Mutations in a minibinder modelled against ribonuclease VapC

The target is an archaeal ribonuclease VapC, with the sequence: MKGKESKLLDSSAWLSYFFGESKKIQAMVESEQLLYTSVISLFEIKRKFLREGIKDGSAALEFIKERSIVVELDEKIAEKAAAISVQKKLHAIDALIYATAIDSNAVLITGDRDFEGIDHAVVIK

The starting design is a 63-residue minibinder: QSVIFELIEIIFALILQLRNLFKQLKKSDDEEERAEIQKKIEEVRAEMDVVWKALKEEKAKAQ

Computed backbone of the complex, before any changes:
Amino acid sequence: MKGKESKLLDSSAWLSYFFGESKKIQAMVESEQLLYTSVISLFEIKRKFLREGIKDGSAALEFIKERSIVVELDEKIAEKAAAISVQKKLHAIDALIYATAIDSNAVLITGDRDFEGIDHAVVIK
Amino acid sequence: QSVIFELIEIIFALILQLRNLFKQLKKSDDEEERAEIQKKIEEVRAEMDVVWKALKEEKAKAQ
């Protein structure tokens, strides 16, 4: 049972999958295990594509929505994130994503080294 | 527009193929059919790796 923990992939993890940068993330996405995504990661990916002049990033967003459960940002997550941001000294967006993972009983999968050493977060290069 | 944007469009077309294959896998109960779908997924991933390498080379030229 231990090996069936749910995972939440942030935007850096999803981008790593799309661009073939991690075998570990590829294995997670291409398995049948339950994955979560914060709605905030959809925002981050869309914004990145717009800033880079990528005209049609909708394929990537549709893939994420089909492959994972997108978790909405609600009052419960927002208030948890505020406490987490202060306690763990995380930037606002990072704290919101982390709080989403905790609320979903999922391990955060990220390429962001700001999460090094933080419980329930796995940093993958 | 450049070759770079064309390569990114190819990556996204391949992502849509993966989306369809994952939908097929989710609906399939047959082990042999699931294995065939997984093989197609790996083939699409291999194509994406080729395109990704080409994209990296084109970005290096643009410098």

Every structure and binding outcome described here comes from computational prediction, not from measurement.

The first design makes three mutations in the starting binder, which serves as the reference: R19->D and F22->K in helix 1, and R45->Y in helix 2. Its predicted binding shows a loss relative to the reference. The mutations reverse a charge, replace an aromatic ring with a charged chain and do the opposite elsewhere, but neither binder can be placed reliably on the target, so no contact explains the loss.

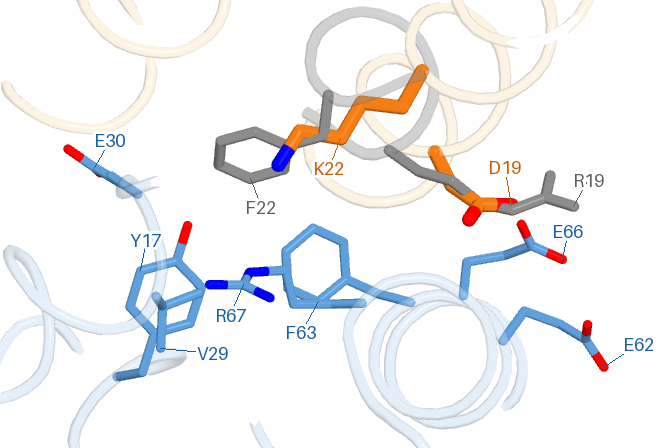
R19->D and F22->K near target E62, F63, E66 and R67, with old side chains in gray, new ones in orange and target residues in blue. Dashes in these pictures mark polar contacts in a single prediction; some don't hold up in repeat predictions, and the text doesn't count them.

The R34->H mutation in helix 2 is predicted to be roughly neutral for affinity. The histidine, shorter than arginine and mostly uncharged, makes no lasting contact with the target. The reference keeps R34.

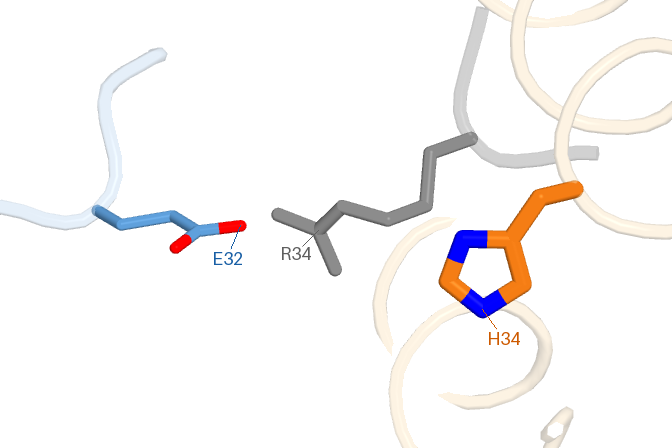
R34->H beside target E32.

For L16->I and F22->L in helix 1, with R45->L in helix 2, the prediction is weakened binding. All three new side chains are aliphatic, and the binder still has no well-defined position from which to judge them. None is kept.

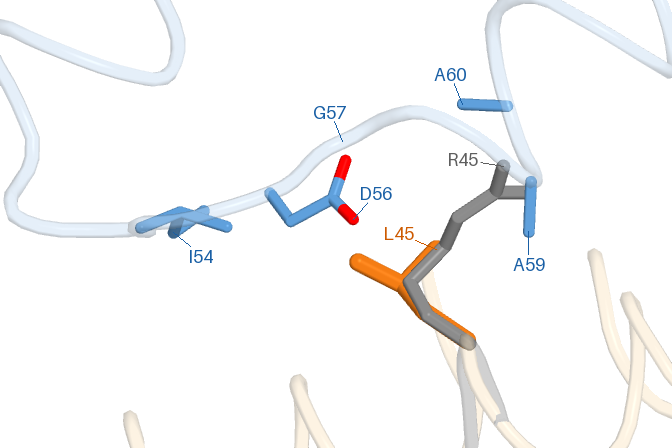
R45->L near target I54, D56, A59 and A60, with the old binder superimposed on the new pose.

Modelling the M48->E variant gives a loss in binding relative to the reference. A carboxylate replaces a flexible, nonpolar side chain in helix 2, but with the binding mode uncertain before and after, the cause remains open. The binder retains M48.

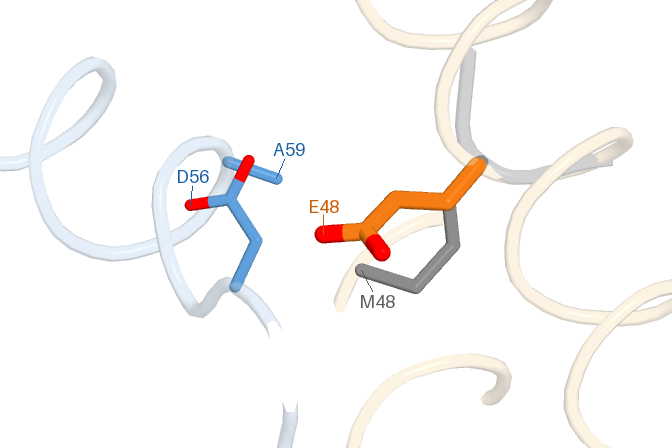
M48->E near target D56 and A59, with the old binder overlaid on the new pose.

Together, F12->H and L16->I in helix 1 and I41->V in helix 2 reduce predicted affinity. One ring becomes more polar and two aliphatic side chains change shape. There is again no dependable complex in which to examine these changes, and the reference stands.

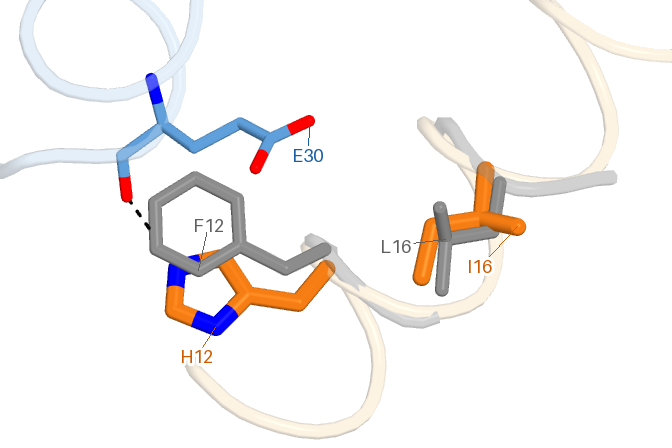
F12->H and L16->I with target E30, the old binder superimposed on the new pose.

With I8->G in helix 1, computed binding is weaker than that of the reference. Glycine removes a hydrophobic side chain and tends to destabilize helices. Either effect could contribute, although the models are too uncertain to tell. The binder keeps I8.

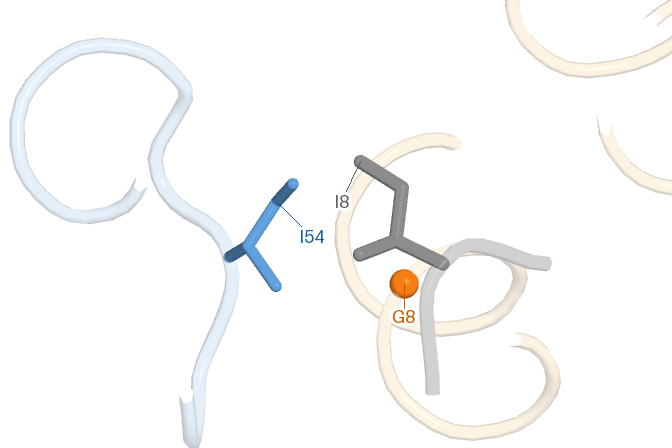
I8->G beside target I54.

The next design combines Q1->E at the N-terminus, F12->Y in helix 1 and I41->F in helix 2, and the result is a predicted loss in binding. The added charge, hydroxyl and bulk leave the binder's placement unresolved, so the loss cannot be traced to any one mutation. All three are dropped.

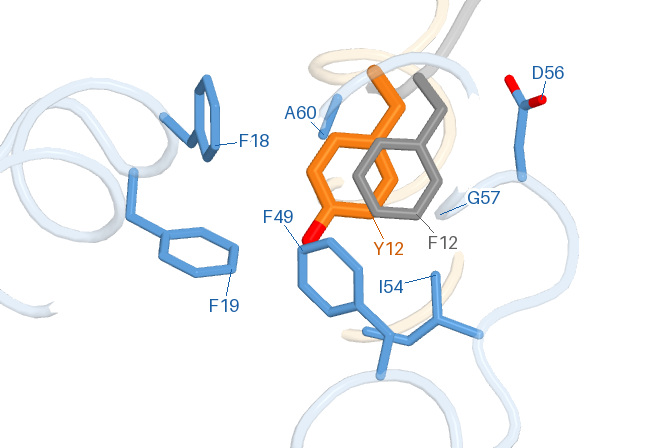
F12->Y among target F18, F19, F49, I54 and A60.

The F5->K mutation in helix 1 leaves expected affinity about the same. The lysine lies against target I54, as the hydrocarbon part of its chain allows, but this contact brings no evident advantage. The starting design remains the reference.

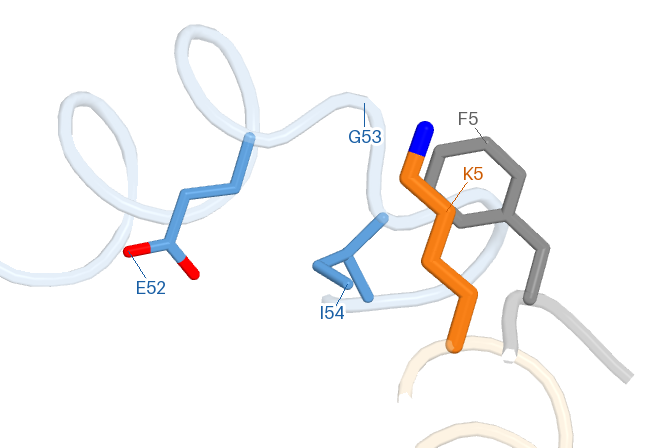
F5->K near target E52, G53 and I54.

For F5->H in helix 1, with Q38->Y and A54->M in helix 2, the prediction is improved binding. Unlike the reference, this design has a defined position on the target. Binder Y38 packs against target E32 and hydrogen-bonds to it, while binder H5 only grazes target E52 and G53, and binder M54 has no consistent partner. The tyrosine is the most engaged of the three, but their contributions cannot be separated. This design becomes the reference, carrying all three forward.

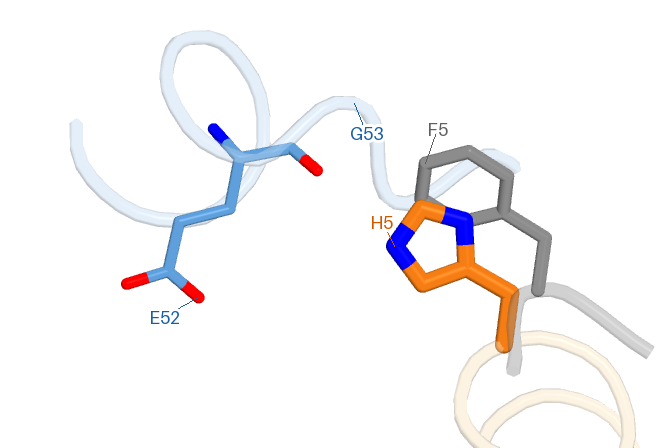
F5->H near target E52 and G53.

When F12->Y is modelled alone on this background, the result is a large loss in predicted binding. Binder F12 sits against target F49, D56, G57, A59 and A60, a mostly nonpolar patch, and with tyrosine the binder no longer has a reliable placement. Since the residues differ only by a hydroxyl, the patch probably has no room or no suitable partner for a polar group. That would also fit the earlier designs containing H12 or Y12. Phenylalanine stays.

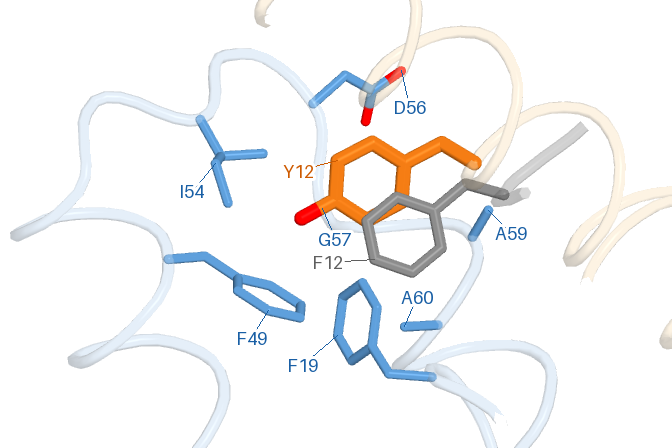
F12->Y among target F19, F49, I54, D56, G57, A59 and A60.

The Y38->W mutation in helix 2 enhances predicted affinity. The tyrosine's hydrogen bond to target E32 disappears, but the larger indole spreads across target E30, S31 and E32. Broader coverage of this loop appears to outweigh both the missing bond and some packing lost along helix 1, where binder L16, R19 and F22 part from target A59, E62 and E30, respectively. W38 enters the reference.

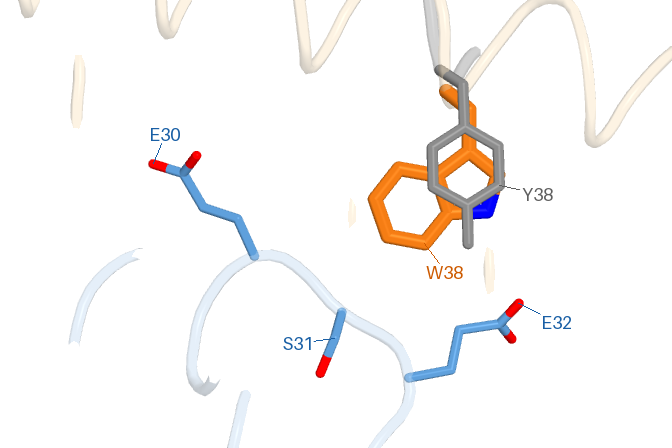
Y38->W against target E30, S31 and E32.

With R34->F, one turn away, computed binding is greatly weakened. Binder R34 forms a salt bridge with target E32, whereas phenylalanine can only rest against that residue, so the lost charge pair is the likely cause. Histidine was tolerated here in the starting design, perhaps because that binder had no settled interface for the salt bridge to support. Arginine is retained.

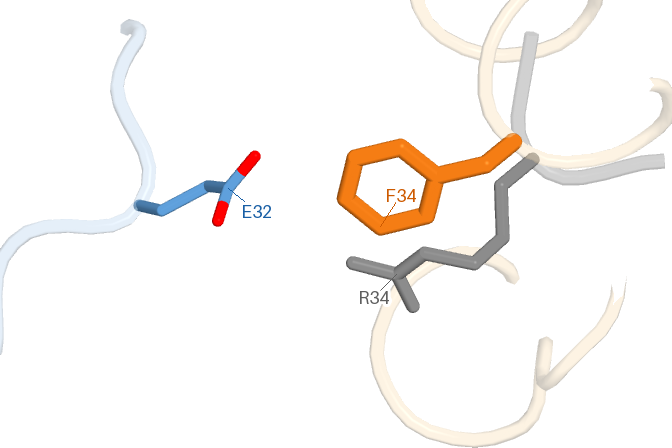
R34->F beside target E32.

A design with F22->W and L25->K in helix 1 and D49->A in helix 2 shows a large predicted loss relative to the reference. Binder W22 still packs against target F63 and R67, and binder K25 replaces the leucine's packing on target E32 with a salt bridge. Binder position 49 has no persistent contact in either model. Elsewhere, binder I15 loses target F63, binder R19 shifts from target E66 to E62, and binder I8 and R45 gain target I54 and Y17, respectively. These mixed changes do not clearly explain so large a loss, and the mutations are discarded.

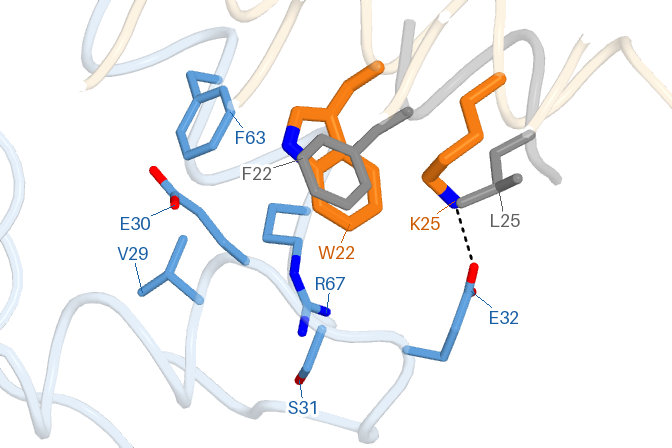
F22->W and L25->K near target E30, E32, F63 and R67.

On its own, F22->Y reduces predicted affinity. The ring keeps its contacts with target F63 and R67, and the hydroxyl adds a hydrogen bond to the backbone of target V29. The contacts alone therefore do not account for the result; possibly the new bond fails to repay the cost of stripping water from the hydroxyl. The reference keeps F22.

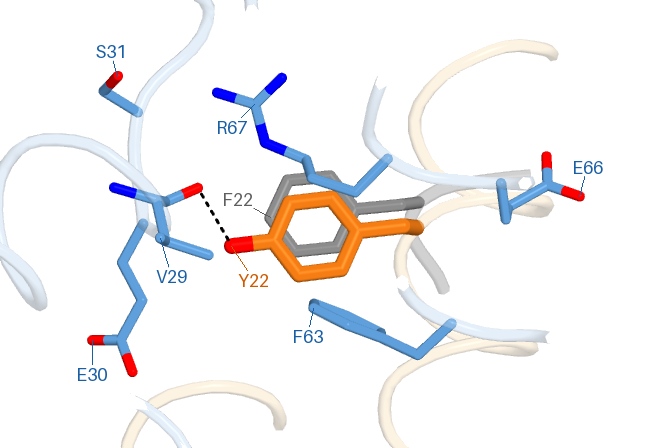
F22->Y among target V29, E30, F63 and R67.

For W52->Q in helix 2, the prediction is greatly improved binding. The tryptophan packs against target F19 and G20 and hydrogen-bonds to the backbone of target F18. Glutamine preserves these interactions and also bonds to the backbone of target Y17. Its slim, flexible amide plausibly suits the exposed backbone at the end of this target helix, and may let the whole binder settle better. Consistent with that, binder I8, L16 and F22 pick up packing with target I54, A59 and E30, respectively, although binder R45 gives up its packing on target E30. This design is the new reference.

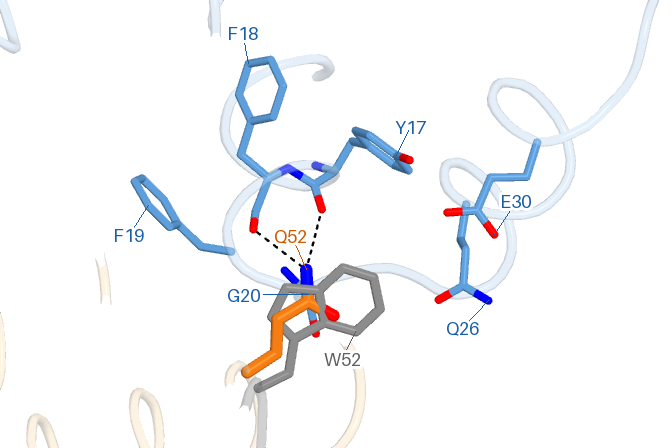
W52->Q near target Y17, F18, F19 and G20.

Modelled binding for L25->F, in helix 1, falls far below that of the reference. Both side chains touch target E32, but with phenylalanine, binder W38 loses target S31 and E32, and binder F22 loses target R67. The larger ring seems to crowd its neighbours out of place. A need for a compact side chain here would also agree with the earlier design containing K25. Leucine stays.

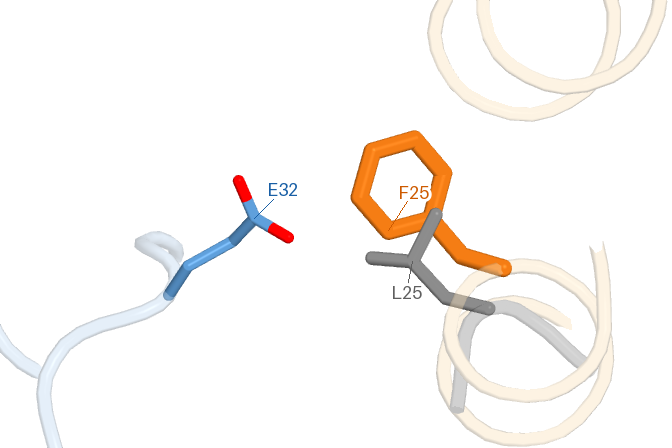
L25->F beside target E32.

The E9->S mutation in helix 1 is about neutral with respect to predicted affinity. The glutamate only brushes target K55, while the serine hydrogen-bonds to target D56. A polar contact that must compete with water may be worth little, and the mutation is not carried forward.

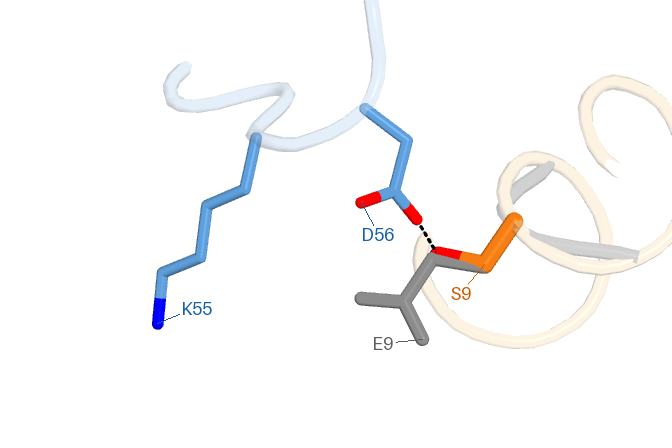
E9->S near target K55 and D56.

With L18->E, R19->K and F22->Q, all in helix 1, expected binding is much weaker. In the reference all three residues pack against target F63; binder R19 also meets target E62 and E66, and binder F22 meets target E30 and R67. In the variant, binder E18 and Q22 hold no stable contact, and binder K19 forms a salt bridge with target E66. Binder F12 and L16 also lose target A59. New interactions, including a salt bridge from binder K59 to target E21, apparently cannot replace the nonpolar cover on target F63, though no single mutation can be blamed. The reference is unchanged.

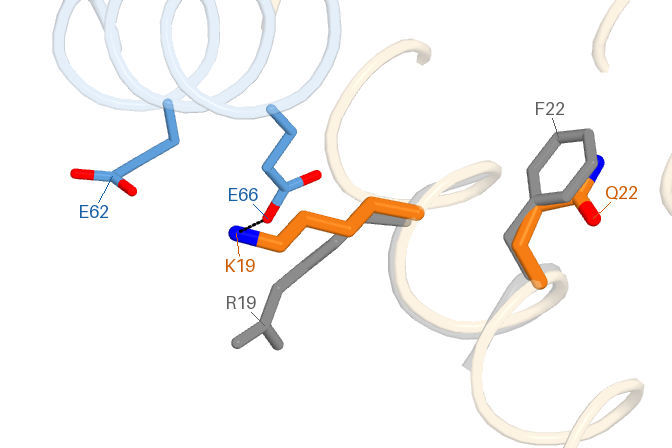
R19->K and F22->Q near target E62 and E66, with the old binder overlaid on the new pose.

The best design overall carries F5->H, Q38->W, W52->Q and A54->M. It has a confidently modelled interface and is predicted to bind far better than the starting design. Its sequence is: QSVIHELIEIIFALILQLRNLFKQLKKSDDEEERAEIWKKIEEVRAEMDVVQKMLKEEKAKAQ

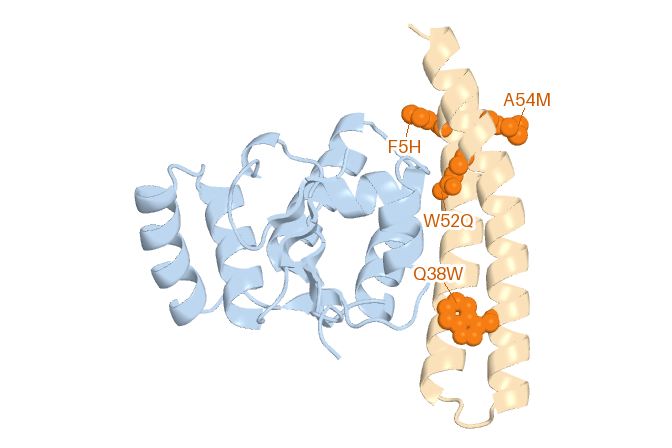
The whole final complex, with the target in pale blue, the binder in pale orange and the side chains that differ from the start as orange spheres.

Against this target, the predictions favor a binder whose first helix covers the nonpolar surface with closely fitting side chains. Binder F12 lies in the patch formed by target F19, F49, I54, A59 and A60, flanked by binder I8 and L16. Binder I15, L18, R19 and F22 surround target F63. Phenylalanine is preferred to tyrosine at both 12 and 22, even where the hydroxyl finds a hydrogen bond.

At the target's acidic E30 to E32 loop, the predictions favor a broad aromatic ring at binder position 38, arginine at 34 and a modestly sized leucine at 25. Further along helix 2, they strongly favor glutamine over tryptophan at 52, where the amide reaches the backbone of target Y17 and F18. Binder R45 and D49 form salt bridges with target E30 and K23, respectively, in the final model, although neither position is tested alone. The changes to avoid, by these predictions, are polar groups in the nonpolar patches, extra bulk at binder position 25 and loss of the charge pair with target E32.